Interviewer: The target is the KorC repressor protein from Halopseudomonas xinjiangensis, possibly just one domain of it: MEIPPPYTPKQAYVPTVSLLPYDGGWQAPDREAVRAVLTKAKLDPRLASDFLGVSRKEVNRWTTGEGDVPFACWALLCWRAGVGFTEVWW

The starting minibinder is: QSPRERALEHVALYVIKLYKKNKGNKGKRKQIKRILKAIAKIIKPYVKTNPDLARLYKEIKRIL

The two are predicted to dock like this:
């Protein structure tokens, strides 16, 4: 019996639980996922702060892990990056 | 309506609900309004073709 190697879909850098609806078991992503999604969305912290209407300081806290990204901000970043919003996911 | 539009609808409904839940908390409502302003900008291009997003856009503008 062979255990296949773990295979994750194209969102391997983004935890699946962070792509759930808020009332469907959502959990905030870690800092590595935040950084990956920002890169995919082509947003640095300044552009992300303008996009979301939050301070650069708050965005930086998410990228260092000093604070969890709120659901609404994360959903918008994923939306911008084209991550997780498919018919299968909703 | 596309899956991306359904996602925007879900986020907008969630944040509107969050705003209403925080009646009496001026600091939190101020933070929520900043997010609602961002959502309004994002959904505005869809209001001609998506009636649900158009309705949510109007509700957000009333809050702002």
């Amino acid at each position: 019996m062979e255990i296949p190697p773990p295979y994750t879909p194209k969102q391997a850098y983004v935890p699946t639980v962070s792509l759930l609806p808020y009332d469907g078991g959502w959990q905030a992503p870690d800092r590595e996922a935040v950084r990956a999604v920002l890169t995919k969305a082509k947003l640095d912290p300044r552009l992300a702060s303008d996009f979301l209407g939050v301070s650069r300081k708050e965005v930086n806290r998410w990228t260092t892990g000093e604070g969890d990204v709120p659901f609404a901000c994360w959903a918008l970043l994923c939306w911008r990056a084209g991550v997780g919003f498919t018919e299968v996911w909703w | 309506q596309s899956p991306r539009e359904r996602a925007l609808e879900h986020v907008a409904l969630y944040v509107i609900k969050l705003y209403k839940k925080n009646k009496g908390n001026k600091g939190k409502r101020k933070q929520i309004k900043r997010i609602l302003k961002a959502i309004a900008k994002i959904i505005k291009p869809y209001v001609k073709t998506n009636p649900d997003l158009a309705r949510l856009y109007k509700e957000i503008k009333r809050i702002l």

Designer: All the structures and outcomes here are computed predictions, and real binding may differ.

Interviewer: Does V15I, in the binder's first helix, improve recognition of the target?

Designer: No, predicted recognition worsens. Val15 only grazes the target's Ala72, and with isoleucine the model cannot place the binder reliably. There may be no room for the extra carbon.

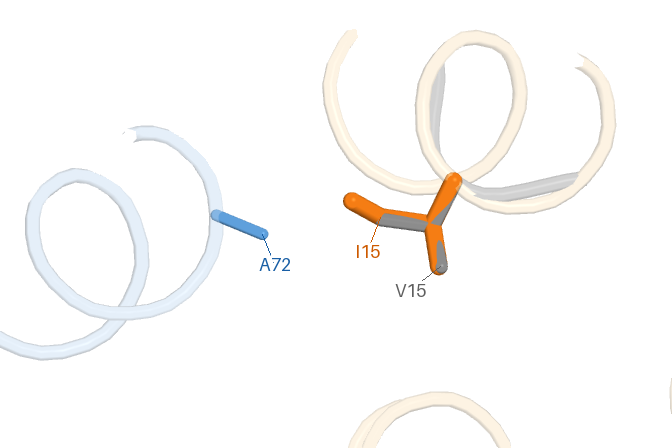
V15I overlaid on the earlier pose near target Ala72, with the old side chain gray, the new one orange and the target blue. Here and below, any dashes link polar atoms that lie close in one sampled model; only those that persist from model to model count as bonds in the text.

Interviewer: Is L18N, further along that helix, positive, negative or null for affinity?

Designer: Positive, by the prediction, so this becomes the working design. Neither residue touches the target consistently, which leaves the gain unexplained.

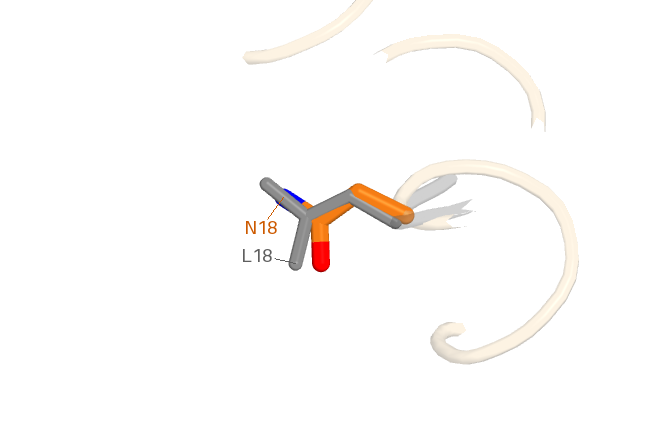
L18N, with no target residue near enough to draw.

Interviewer: Does I42M, in the second helix, undermine what the working design does well?

Designer: Yes, severely, in the model. Ile42 nestles against the target's Phe51, Leu76 and Trp79, while methionine yields no dependable complex. This greasy patch seems to need a compact, branched shape.

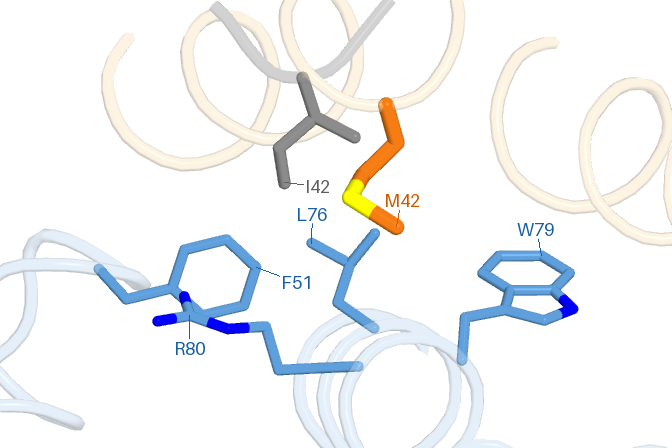
I42M beside target Phe51, Leu76 and Trp79.

Interviewer: Do R34K and I39M together improve recognition?

Designer: No, it is predicted to worsen. In the second helix, Arg34 hydrogen-bonds to the backbone of target Gly53, whereas lysine only brushes Leu52 and Gly53. Met39 keeps isoleucine's contact with target Leu76. The lost bond may matter, but neither mutation is isolated.

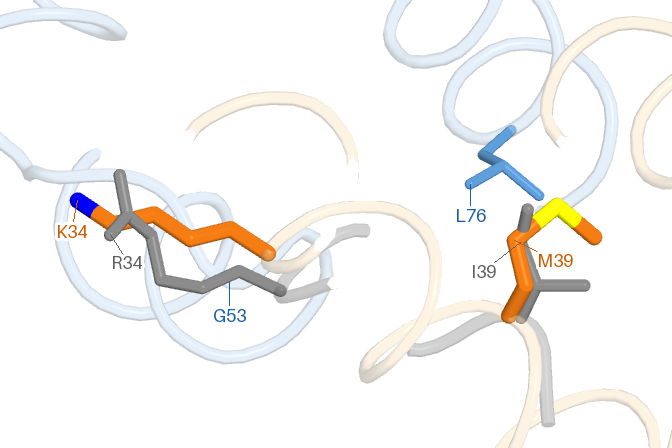
R34K and I39M with target Gly53 and Leu76.

Interviewer: How would you rate R4K for affinity?

Designer: Negative, most likely. Early in the first helix, Arg4 lies against target Trp79 and hydrogen-bonds to its backbone. Lysine keeps the packing but loses the bonding, and binder Arg34 also loses its bond to target Gly53. Positive charge alone apparently cannot replace arginine's guanidinium group.

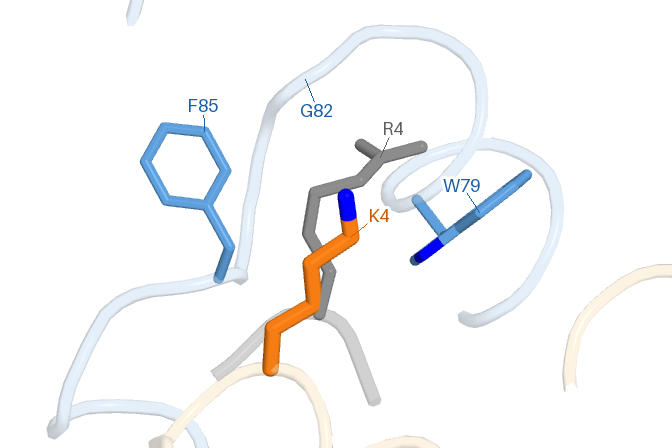
R4K near target Trp79, Gly82 and Phe85.

Interviewer: Does pairing R6Y with I35Y undermine the working design?

Designer: Yes, the predicted loss is large. Tyr6 rests on target Trp90 as arginine did. In the second helix, Ile35 lightly touches target Leu52, Val54, Ala72 and Cys73, while tyrosine presses on Val54 and Cys73. Binder Val11 and Tyr14 lose target Ala72. The new ring might wedge the partners apart, though either mutation could be responsible.

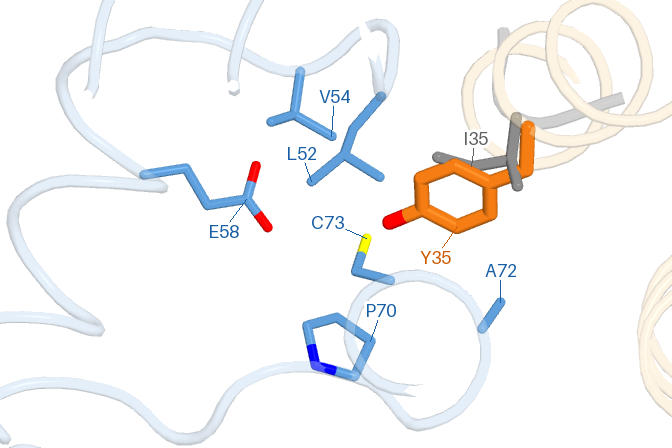
I35Y among target Leu52, Val54, Ala72 and Cys73.

Interviewer: Does R34Y improve recognition?

Designer: No, the model finds it much worse, with no trustworthy pose. Like lysine, tyrosine may be unable to reproduce arginine's bond to the backbone of target Gly53.

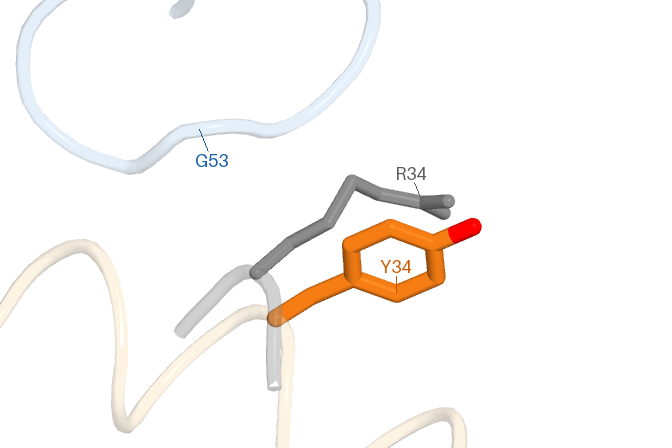
R34Y next to target Gly53.

Interviewer: What is your rating for L8I, in the first helix?

Designer: Strongly negative for predicted affinity. Leu8 leans on target Trp79, and with isoleucine the binder's placement becomes uncertain. Branching closer to the backbone probably suits the helix, or the fit against that ring, less well.

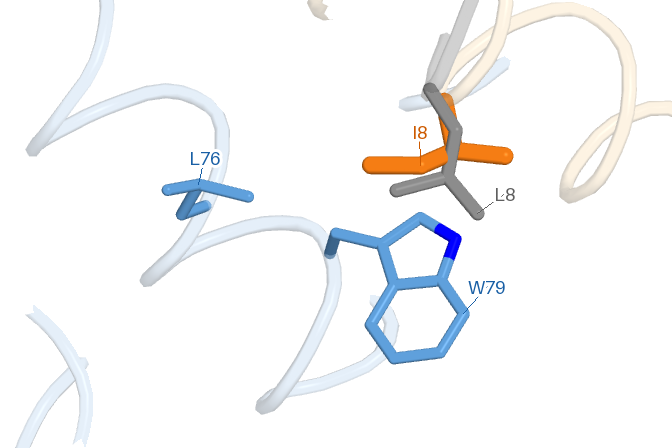
L8I with target Leu76 and Trp79.

Interviewer: Do H10N and G24K together undermine the working design?

Designer: Yes, badly: no convincing complex is predicted. His10 sits against the target's Pro21, Phe71 and Trp90 and hydrogen-bonds to the backbone of Tyr22. Gly24, in the binder's loop, has no lasting contact. Losing the histidine ring could hurt, but so could stiffening the loop.

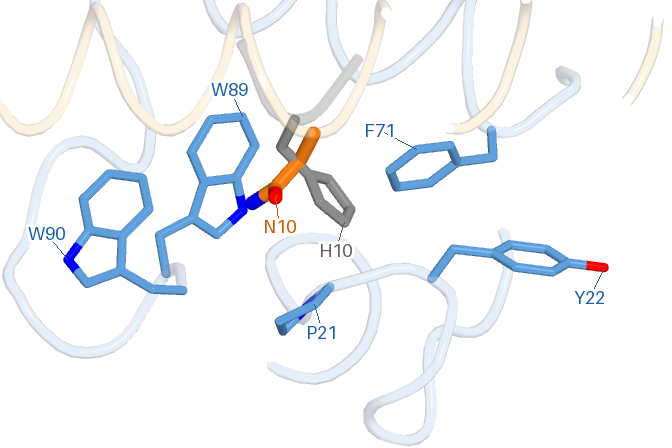
H10N near target Pro21, Tyr22, Phe71 and Trp90.

Interviewer: Does R4I with Y14K improve recognition?

Designer: No, predicted recognition falls sharply, and the pose is unreliable. The pair removes both Arg4's bonding to target Trp79 and the Tyr14 ring, which lies on target Tyr22, Phe71 and Ala72. I cannot separate their effects.

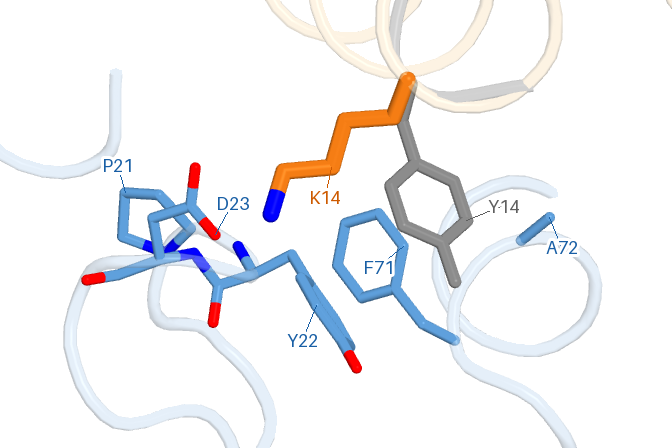
Y14K overlaid on the earlier pose near target Tyr22, Phe71 and Ala72.

Interviewer: Positive, negative or null for I42R?

Designer: Very negative, most likely, and the binder finds no settled position. Arginine would bring a charge into the target's hydrophobic Phe51, Leu76 and Trp79 patch. Since methionine also fares poorly, shape probably matters too.

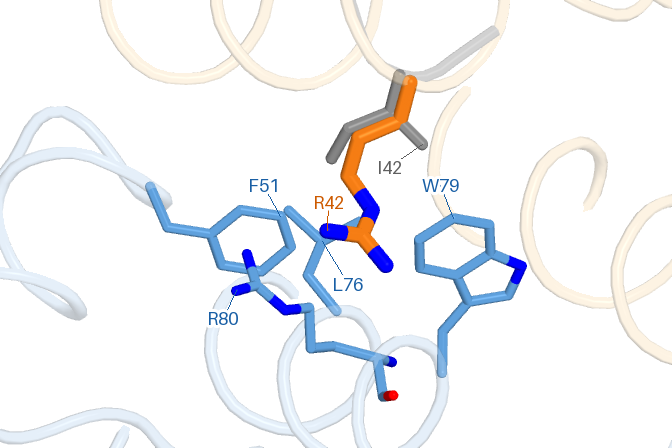
I42R overlaid on the earlier pose by target Phe51, Leu76 and Trp79.

Interviewer: Do Y14H and K17R, both in the first helix, undermine the working design?

Designer: No, they are predicted to build on it, and both carry forward. His14 keeps tyrosine's contacts with target Tyr22 and Phe71 but gives up Ala72. Arg17 loses lysine's faint touch on target Asp23. A smaller ring may fit more comfortably, but the contacts don't explain the gain or show which mutation earns it.

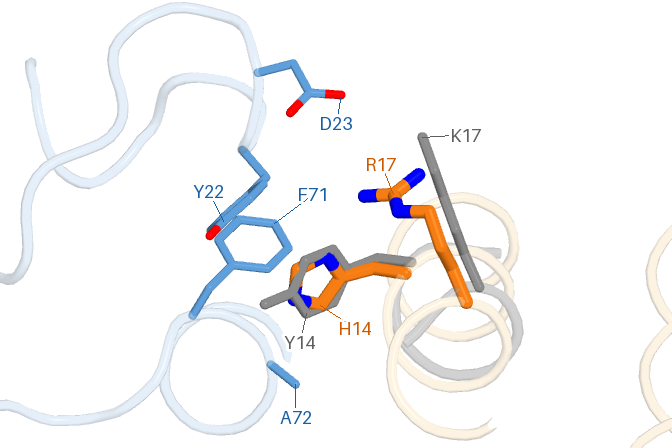
Y14H and K17R with target Tyr22, Asp23, Phe71 and Ala72.

Interviewer: Does A7T with I39G improve recognition?

Designer: No, predicted recognition is about the same, so neither is kept. In the first helix, Ala7 meets target Phe85 and Trp90, while threonine meets Trp79 instead. Glycine drops Ile39's now marginal contact with target Leu76. Both positions may be tolerant here, or the effects may cancel.

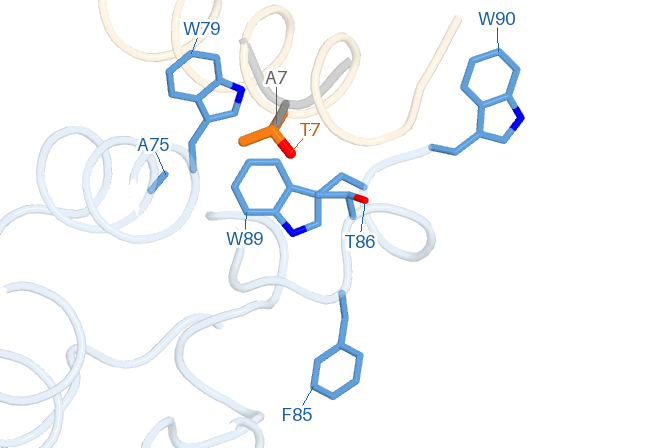
A7T among target Trp79, Phe85 and Trp90.

Interviewer: How does I35V rate for affinity?

Designer: Null, most likely. Isoleucine skims target Leu52 and Cys73, and valine skims Leu52 and Val54. With such light contact, a carbon less seems to matter little.

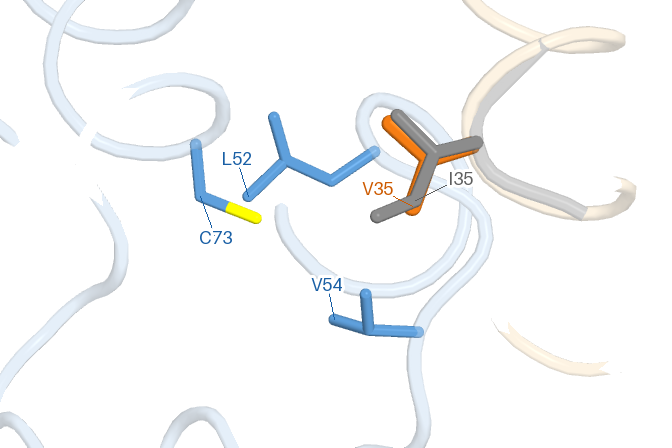
I35V near target Leu52, Val54 and Cys73.

Interviewer: Does A7E undermine the working design?

Designer: No, it brings a large predicted gain and becomes the new working design. Glu7 keeps alanine's contact with target Trp90 but leaves Phe85, and the binder shifts. Its Val11 trades target Ala72 for Ala75, Trp79 and Phe85, while its His14 leaves target Tyr22. Glutamate forms no evident salt bridge, so I suspect the benefit lies in the new pose, which seats Val11 among hydrophobic residues.

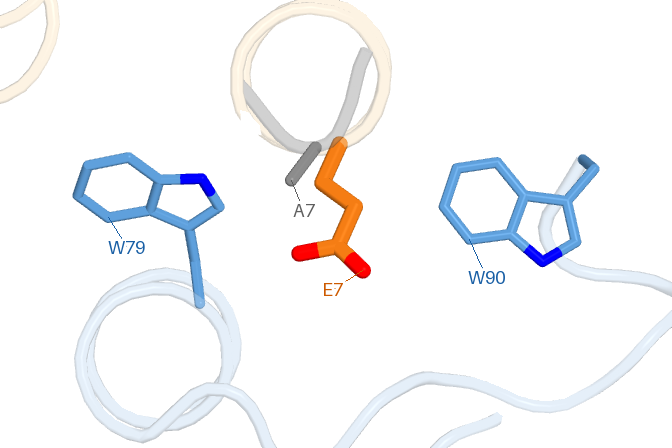
A7E with target Trp79 and Trp90, the old binder overlaid on the new pose.

Interviewer: Does R6K, next door, improve recognition?

Designer: No, it is predicted to be much worse. Lysine sits more closely on target Trp90, which arginine only grazes. Elsewhere, Val11 loses target Trp79, His14 loses a hydrogen bond to the backbone of target Trp89, and Gln31 loses target Pro70. The pose seems sensitive to position 6, though the local contact doesn't show why.

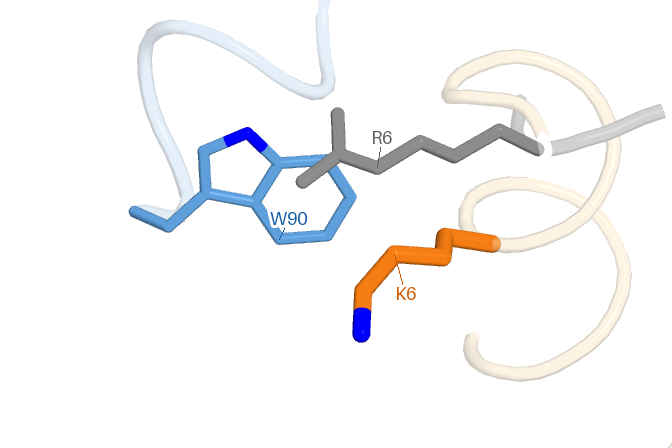
R6K beside target Trp90.

Interviewer: How would you rate N18L, which restores the original leucine?

Designer: Null for predicted affinity, so asparagine stays. In the shifted pose, either residue rests on target Tyr22 and Phe71, and asparagine's earlier advantage is no longer apparent. Val11's Trp79 contact and His14's bond to Trp89 disappear here too, so those losses alone probably don't explain R6K.

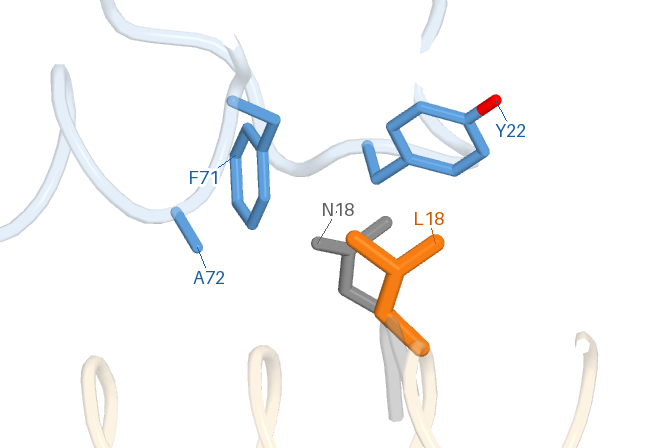
N18L with target Tyr22, Phe71 and Ala72.

Interviewer: Does I35V undermine the working design in this pose?

Designer: No, it keeps pace in the model, and isoleucine stays. Ile35 now fits against target Leu52, Ala72, Cys73 and Leu76. Valine retains all but Leu52, and binder Arg34 gains contact with target Gly53. Either branched hydrophobic residue seems adequate.

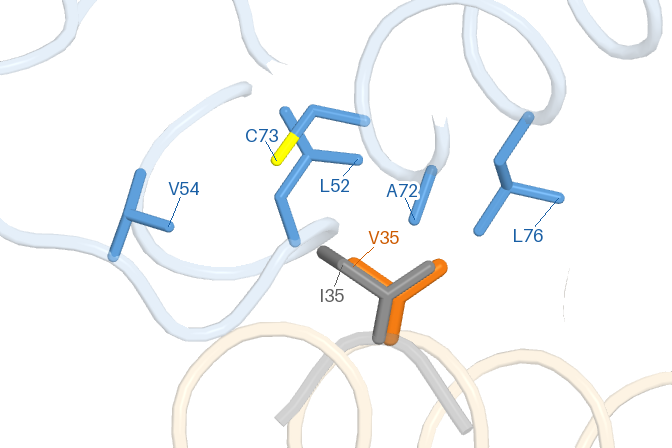
I35V among target Leu52, Ala72, Cys73 and Leu76.

Interviewer: Does R4F improve recognition?

Designer: No, predicted recognition drops steeply, with no credible pose. A phenyl ring could stack on target Trp79 but cannot donate hydrogen bonds to its backbone. Together with R4K, this suggests that packing alone is insufficient.

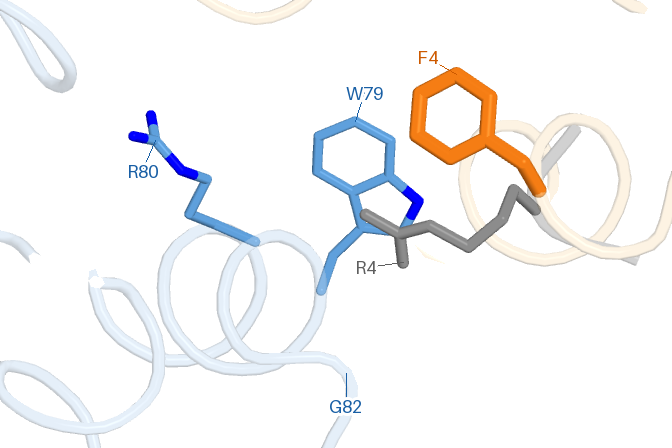
R4F overlaid on the earlier pose near target Trp79, Arg80 and Gly82.

Interviewer: Which design comes out best overall?

Designer: The one carrying A7E, Y14H, K17R and L18N. It is predicted to be far better than the start, with a confidently modelled interface.

Its sequence is: QSPRERELEHVALHVIRNYKKNKGNKGKRKQIKRILKAIAKIIKPYVKTNPDLARLYKEIKRIL

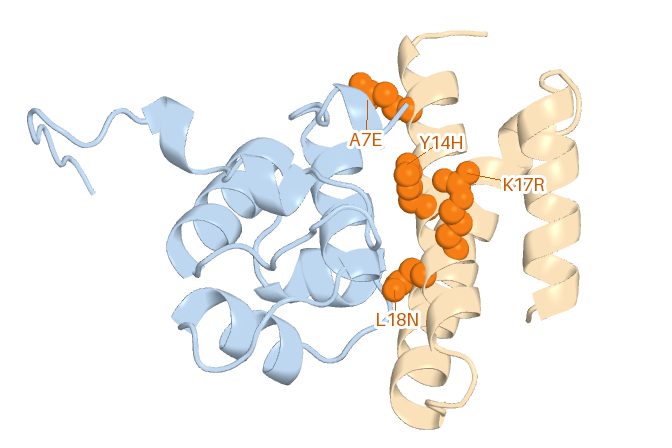
The final complex, with the target pale blue, the binder pale orange and the changed side chains as orange spheres.

Interviewer: What does this target want from a binder?

Designer: The predictions favor close-fitting hydrophobic side chains around the target's Trp79 and Leu76. The binder supplies Leu8 and Val11 against Trp79, Ile42 against both and Phe51, and isoleucine or valine at 35 against Ala72, Cys73 and Leu76. Arginine is preferred at 4, where it both covers Trp79 and bonds to its backbone.

Along the first helix, they favor glutamate at 7 and histidine at 10 against target Trp90. His14 lies on target Pro21, Phe71 and Trp89, although it was only introduced alongside Arg17. Position 18 accepts asparagine or leucine. At the edge, binder Lys21 forms a salt bridge with target Asp23 and binder Asn22 hydrogen-bonds to target Tyr22, though neither is varied.

They disfavor replacing the binder's arginines at 4, 6 and 34, and putting long or charged side chains at 42. Even conservative-looking swaps deserve caution: isoleucine in place of Leu8 or Val15 is predicted to cost affinity.